A phenylalanine on a loop of the Hpt domain-containing protein from Treponema sp. marks one side of the site considered here. The starting design, a helical minibinder of 65 residues, gathers side chains around this ring and lays its second and third helices across a neighboring hydrophobic patch with an acidic rim.

Target sequence: MSYYKKAEWIRPSFNSKFTGNENMETFNRTLALEMVGDEAELLQELERSFVYDKIFDIKTLENLEATDKLEAAAYVHSFKGAARQIAAEKAAFSGQKLEDVLRGKAQGDLKELNSEFSSMLSEAIEIIRKDIE

Starting binder: MSVRDLVSEEDVERFVREFDGDKQRFYAKIGEFVEEHRSELDAELFAELYDLLEEAVEEAERRRR

Predicted complex (target, then binder):
Amino acid sequence: MSYYKKAEWIRPSFNSKFTGNENMETFNRTLALEMVGDEAELLQELERSFVYDKIFDIKTLENLEATDKLEAAAYVHSFKGAARQIAAEKAAFSGQKLEDVLRGKAQGDLKELNSEFSSMLSEAIEIIRKDIE
Amino acid sequence: MSVRDLVSEEDVERFVREFDGDKQRFYAKIGEFVEEHRSELDAELFAELYDLLEEAVEEAERRRR
């Protein structure tokens, strides 16, 4: 599904290169470890923060969407950023699509996009939790 | 302390100049910064560093259009 990209004249943004839809992983541990300079203790800190400290609440997002879409976009942006920093590629891609719609850069069904982003975050959390344990 | 206490504007500009648009190289360059500042970085500062460099690259790409 591609709700926010249509013109062949528009070069992909840096974010689009990072969140392309081919070969995305729920958790790309190899890249995550590379980003922290192979420092396993730092990676574990990031994993714990992602799983335990940053709790996504879809009802909070829905309330923001009903009252202030820019605040909703900022909420999504925060979780999308955390997903990128831990190489949770599917969640980051889903979050980018949702954020683009909330900021008026693309069209899409918010109900479907909210559910997709929530699901992708949950899948990432489950896999990353096992890596901590 | 903040990531701006660790990384100067000159460091960011150098990072952007050396970046060639490849995802793999972006990750590798972040890792080099982490190795240089290992004793000073925790998860919060790493997150700030990542955001700083990512935004700088995105800004540079926007200017090329």

All structures and outcomes here come from computation, and no affinity has been measured. Each step mutates the reference, meaning the best design so far, and is compared with it. Mutations carry forward only when a variant becomes the new reference.

The first step puts isoleucine in place of binder Phe46, which packs against target Met35, Val36 and Leu46, and glutamate in place of Ala47, whose backbone hydrogen-bonds to target Gln85. Predicted affinity decreases sharply. The variant cannot be placed reliably on the target. A smaller side chain may underfill the hydrophobic patch, or the new charge may sit badly beside it.

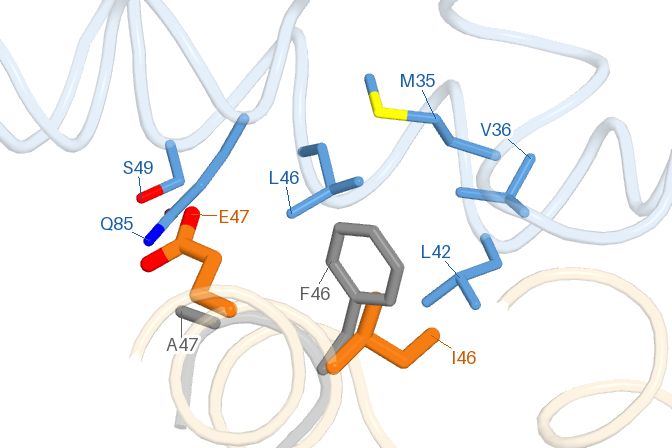
Isoleucine in place of Phe46 and glutamate in place of Ala47, overlaid on the reference pose, with old side chains gray, new ones orange and target residues, including Met35, Val36, Leu46 and Gln85, blue. The close-ups each come from a single predicted structure, whose polar contacts are dashed; only those that persist from model to model count as bonds in the text.

Next comes phenylalanine in place of binder Glu61, which rests against target Phe14 and hydrogen-bonds to its backbone. Predicted affinity is about unchanged, so the reference stays. The new ring finds no steady partner, the binder shifts, and its Phe19 and Tyr27 leave target Phe14 and Phe18, respectively. The glutamate's hydrogen bond appears dispensable, at least in this shifted pose.

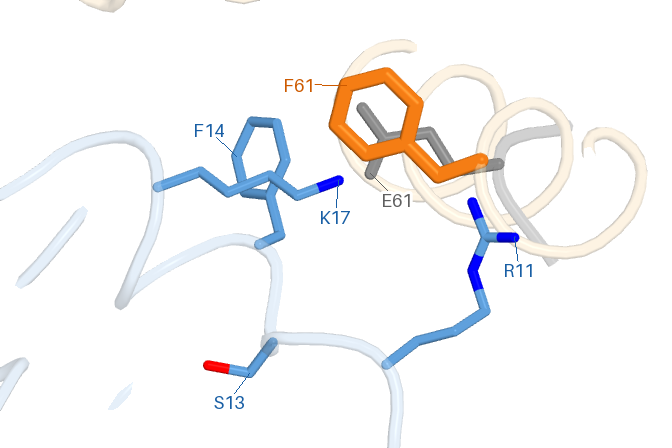
Phenylalanine in place of Glu61, beside target Arg11, Ser13, Phe14 and Lys17.

Threonine in place of Glu61 alters the same contacts with target Phe14. The result is a large predicted loss, with no dependable binding pose. Since phenylalanine is tolerated, the missing hydrogen bond is an insufficient explanation. Threonine branches close to the backbone and may suit this helix poorly.

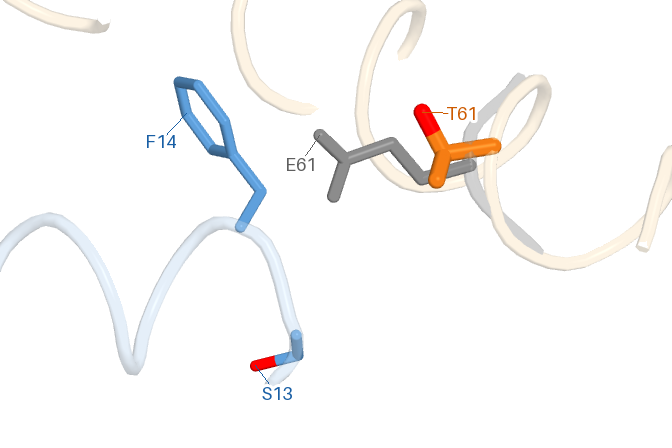
Threonine in place of Glu61, overlaid on the reference pose near target Ser13 and Phe14.

The following step pairs aspartate in place of binder Gly21, a loop residue without steady target contact, with histidine in place of Phe46, the ring on the hydrophobic patch. This is computed to be unfavorable, and the pose becomes uncertain. Polar histidine may match the patch less well than phenylalanine, although the loop could also need glycine's flexibility.

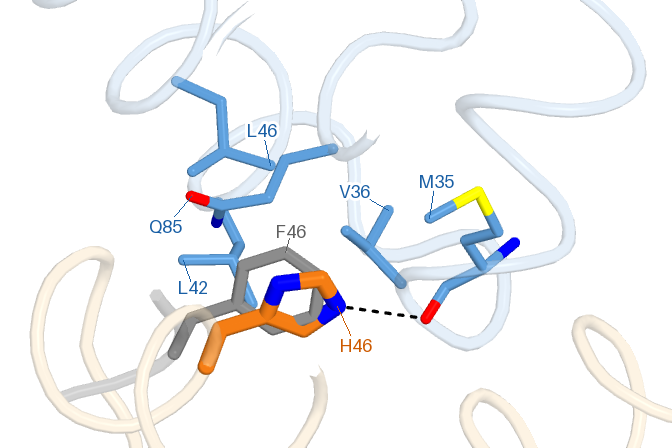
Histidine in place of Phe46, with target Met35, Val36, Leu42, Leu46 and Gln85.

Leucine in place of binder Val34, which touches target Val36, accompanies tyrosine in place of Glu61, the neighbor of target Phe14. The modelled interface deteriorates greatly, leaving no reliable arrangement to inspect. Because position 61 accepts a similar ring, crowding by leucine is plausible, but tyrosine's hydroxyl cannot be excluded.

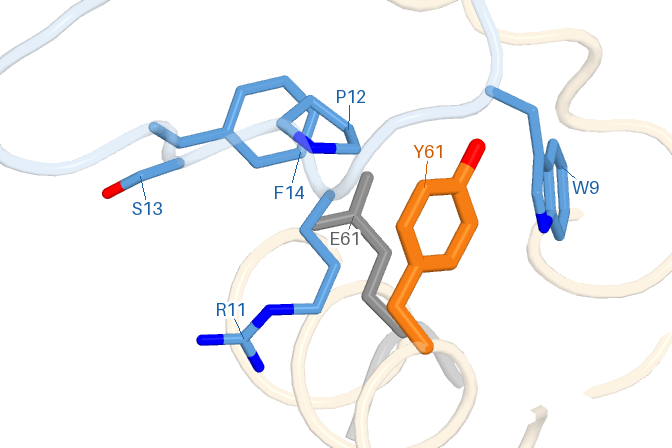
Tyrosine in place of Glu61, near target Trp9, Arg11 and Phe14.

Now the binder receives histidine in place of Asp42, which grazes target Leu42 and Glu45, and glutamine in place of Ala47, the backbone partner of target Gln85. Predicted affinity holds roughly level, and neither mutation is kept. Histidine remains peripheral, while glutamine retains the backbone bond and adds packing on target Leu46 and Gln85. The pose shifts, however, and binder Tyr27 and Glu61 stop packing on target Phe18 and Phe14, perhaps offsetting the addition.

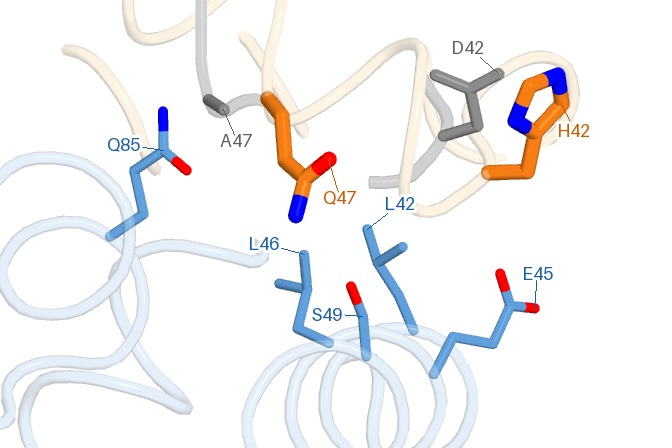
Glutamine in place of Ala47 and histidine in place of Asp42, with target Leu42, Glu45, Leu46 and Gln85.

The next pair is leucine in place of binder Ile30, which only brushes target Met35, and tryptophan in place of Arg65, lightly touching target Ile10, Arg11 and Ser13. This is a far better predicted binder and becomes the reference, with both mutations carried forward. Leu30 packs against target Met35, and Trp65 against target Arg11. Binder Lys23 also reaches target Phe14, while binder Tyr27, Tyr50 and Val57 lose their packing on target Phe18, Met35 and Phe14, respectively. Leucine's shape may fit the methionine better, and tryptophan offers arginine a broad aromatic face, but their contributions cannot be separated.

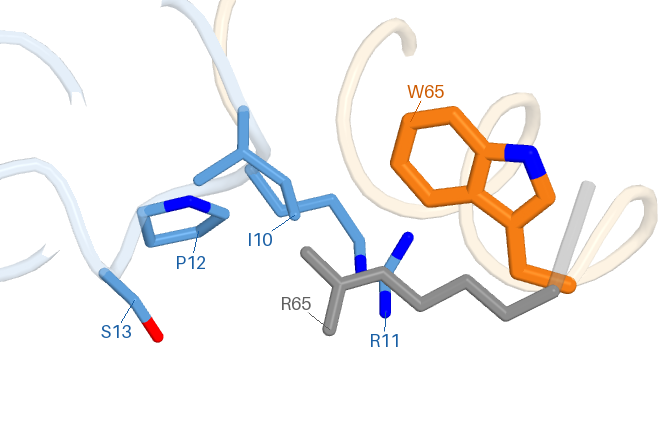
Tryptophan in place of Arg65, beside target Ile10, Arg11, Pro12 and Ser13.

On this background, leucine goes in place of binder Tyr27, which lies against target Leu31 and Met35, and threonine in place of Asp51, which hydrogen-bonds to target Gln85. A large predicted loss follows. Leucine keeps the same partners, but threonine makes no lasting contact. Elsewhere, binder Tyr50 regains target Met35 and binder Lys23 loses target Phe14. The missing hydrogen bond may matter, as may the smaller surface of leucine.

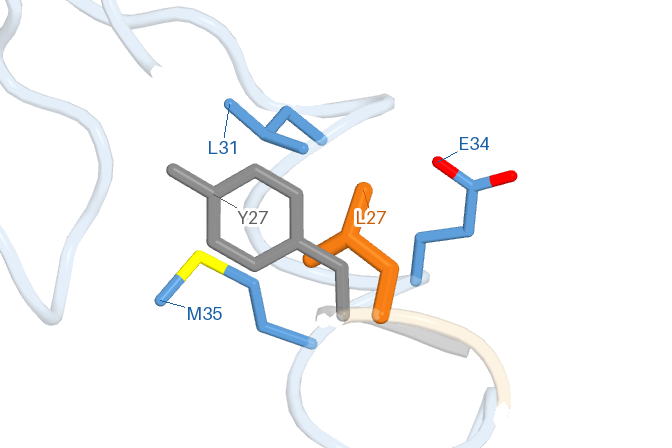
Leucine in place of Tyr27, with target Leu31, Glu34 and Met35.

Glutamine in place of binder Leu30 changes a side chain that packs on target Met35. The mutation is computed to be strongly unfavorable. Glutamine hydrogen-bonds to the methionine's backbone instead, and binder Asp51 loses its bond to target Gln85, although binder Tyr50 and Val57 recover packing on target Met35 and Phe14. A new hydrogen bond probably cannot repay the loss of nonpolar contact and the cost of taking an amide out of water.

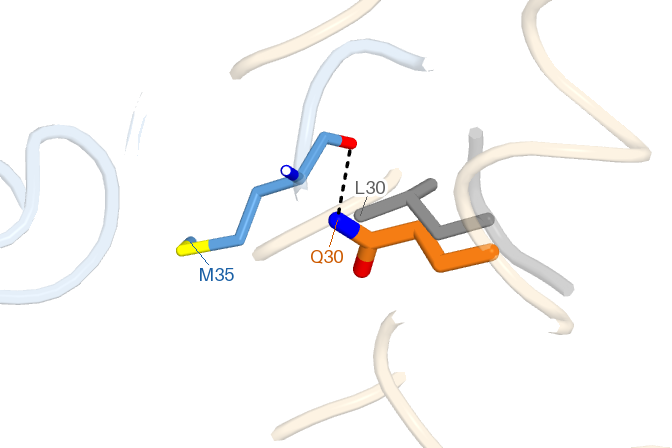
Glutamine in place of Leu30, next to target Met35.

Two binder glycines change together: leucine in place of Gly21, which has no stable target partner, and methionine in place of Gly31, which skims target Glu34, Met35 and Gly37. Predicted affinity decreases steeply. Leucine stays out of contact, while methionine packs on target Glu34 and Met35 in a shifted pose. Its bulk may displace a closely approaching helix, or leucine may strain the loop.

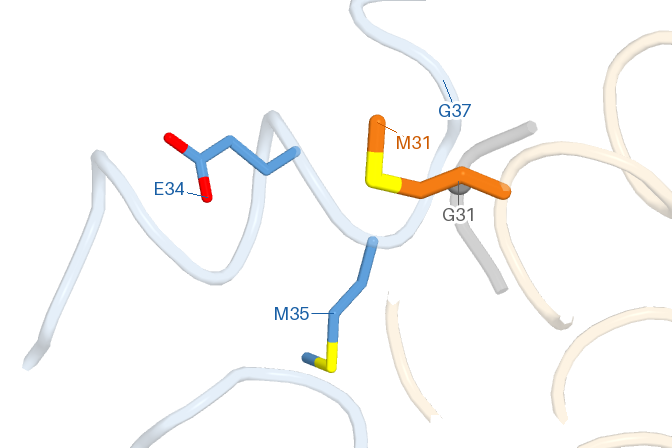
Methionine in place of Gly31, with target Glu34, Met35 and Gly37.

Valine in place of binder Leu30, the partner of target Met35, is combined with proline in place of Arg38, which packs and forms a salt bridge with target Glu39. The variant is a much poorer predicted binder, and its position on the target is unresolved. Proline removes the charge and may distort the second helix, while valine may be too short to reach the methionine.

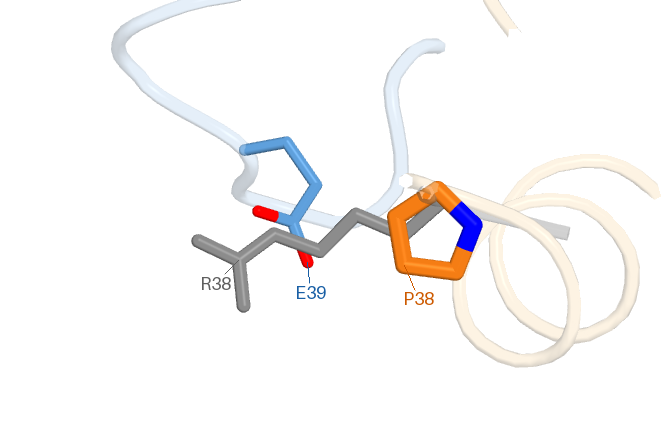
Proline in place of Arg38, overlaid on the reference pose beside target Glu39.

In the binder's third helix, tyrosine goes in place of Ala43 and isoleucine in place of Glu54. The alanine nestles against target Glu45 and Leu46, with a backbone hydrogen bond to the former; the glutamate touches target Phe14 and forms a salt bridge with target Arg84. The modelled interface deteriorates severely, and no trustworthy pose emerges. Tyrosine may not fit the alanine's space, and isoleucine cannot supply the charge pairing.

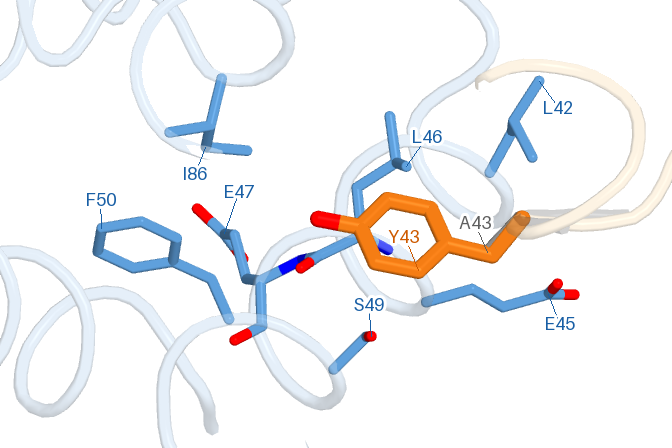
Tyrosine in place of Ala43, overlaid on the reference pose near target Leu42, Glu45, Leu46 and Ser49.

Another step introduces tryptophan in place of binder Gln24, now only grazing target Glu34, and lysine in place of Asp42, at the edge of target Leu42 and Glu45. The predicted loss is large, and the binding geometry is uncertain. The faint original contacts do not explain this result.

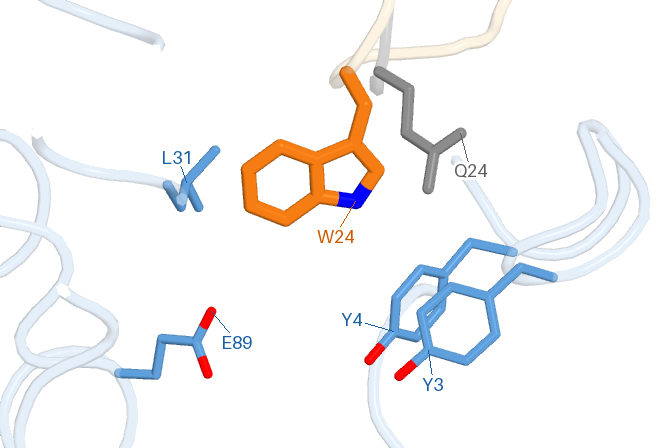
Tryptophan in place of Gln24, overlaid on the reference pose with target Tyr3, Tyr4, Leu31 and Glu89.

Histidine in place of binder Ala28, which brushes target Glu34, comes with asparagine in place of Asp51, the hydrogen-bond partner of target Gln85. The pair is computed to be about neutral and is not retained. Histidine remains marginal, and asparagine preserves the bond. This suggests that position 51 can do its job without a negative charge.

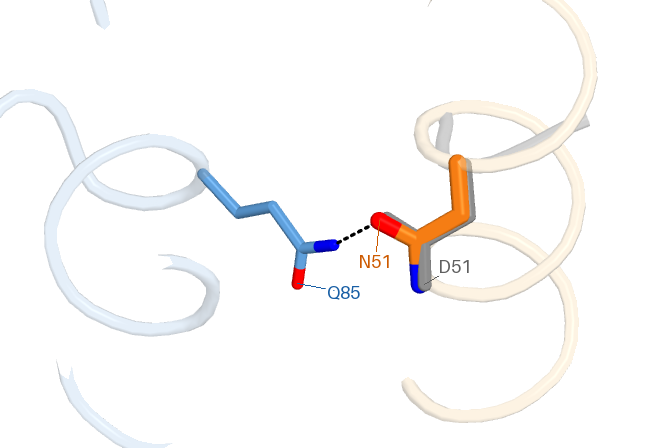
Asparagine in place of Asp51, beside target Gln85.

Next, alanine goes in place of binder Lys23, which lies against target Phe14 and Phe18, and lysine in place of binder Glu35, which scarcely reaches target Gly37 and Glu39. Predicted affinity increases, and both mutations enter the reference. Ala23 keeps contact with target Phe18, while Lys35 packs on target Gly37 and forms a salt bridge with target Asp38. Reversing a negative charge beside this acidic loop is a likely benefit, though the alanine may contribute too.

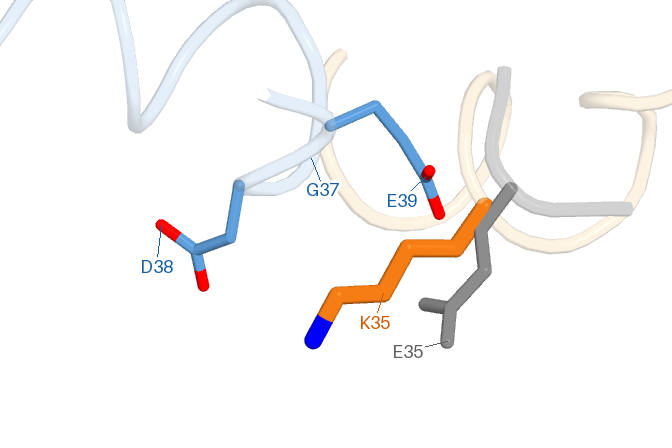
Lysine in place of Glu35, with target Gly37, Asp38 and Glu39.

Serine in place of binder Asp22 changes a loop residue with no persistent target contact. There is no clear predicted gain or loss, so aspartate stays. Serine also makes no steady contact, consistent with a position that contributes little to the interface.

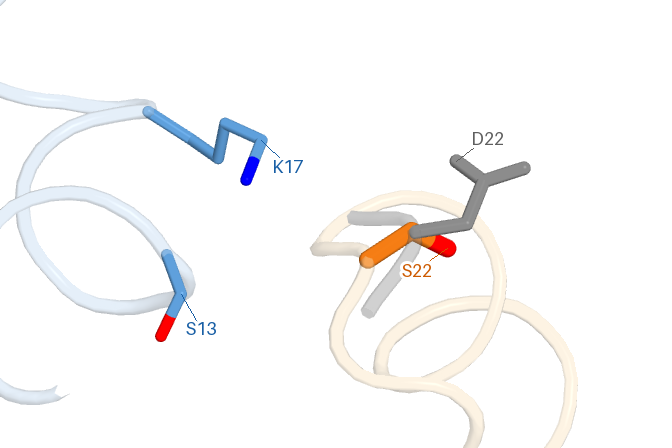
Serine in place of Asp22, with target Ser13 and Lys17.

Methionine in place of binder Lys35 changes the residue that touches target Gly37 and pairs with target Asp38. The modelled interface deteriorates, and lysine is retained. Methionine preserves the packing but lacks the salt bridge. With lysine also preferred in the earlier paired comparison against glutamate, positive charge seems to be the useful feature here.

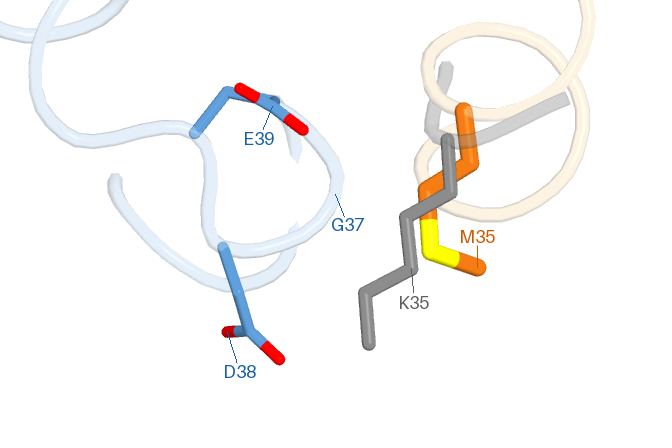
Methionine in place of binder Lys35, beside target Gly37, Asp38 and Glu39.

Valine in place of binder Phe19 shortens a first-helix side chain that now only grazes target Phe14. The mutation is computed to be favorable and joins the reference. Valine makes no steady target contact, so direct interactions do not explain the gain; it may change how the binder's own helices settle.

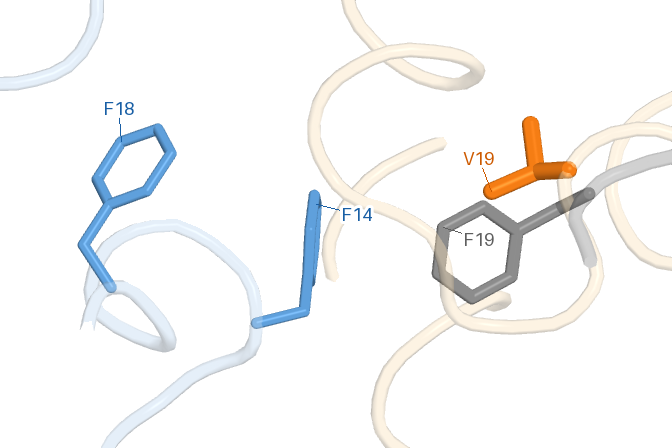
Valine in place of Phe19, with target Phe14 and Phe18.

This last variant is the best of the series and a far better predicted binder than the start. It carries Val19, Ala23, Leu30, Lys35 and Trp65, and its interface is confidently modelled. Some contacts differ from earlier models: Ala23 rests on target Phe14, Trp65 on target Tyr4, Tyr27 hydrogen-bonds to target Asn15, and Arg38 adds a salt bridge to target Glu45.

Final binder: MSVRDLVSEEDVERFVREVDGDAQRFYAKLGEFVKEHRSELDAELFAELYDLLEEAVEEAERRRW

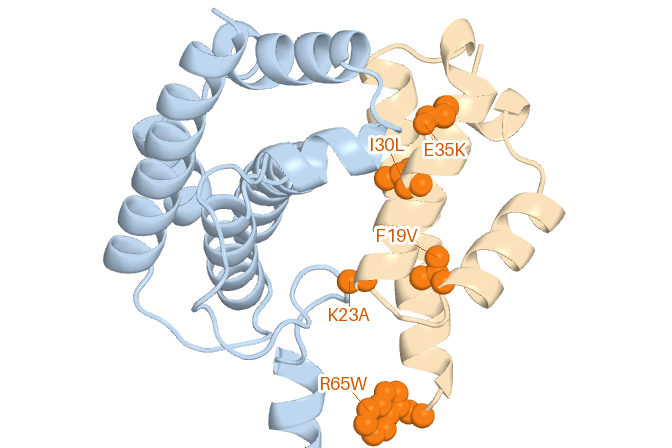
The final complex, with the target pale blue, the binder pale orange and side chains that differ from the start as orange spheres.

For this target, the predictions favor a closely fitted hydrophobic center: binder Tyr27, Leu30, Val34 and Phe46 covering target Leu31, Met35, Val36 and Leu46. The clearest evidence is for leucine over polar glutamine at position 30. Support for aromatic rings at 27 and 46, and for small residues at 31 and 43, comes from paired mutations and is less certain. Beside this center, binder Ala23, Phe26, Glu54 and Val57 surround target Phe14, with valine preferred over phenylalanine at nearby position 19. Trp65 accompanies a large predicted gain, but its own role is unresolved.

Around the rim, the predictions favor positive side chains at binder positions 35 and 38, facing target Asp38, Glu39 and Glu45. The best model also keeps glutamate at 54 opposite target Arg84, and either aspartate or asparagine at 51 can bond to target Gln85. The variants suggest avoiding polar groups in the hydrophobic center, bulk where the helices approach the target closely, and residues that suit a helix poorly, such as proline at 38 or threonine at 61.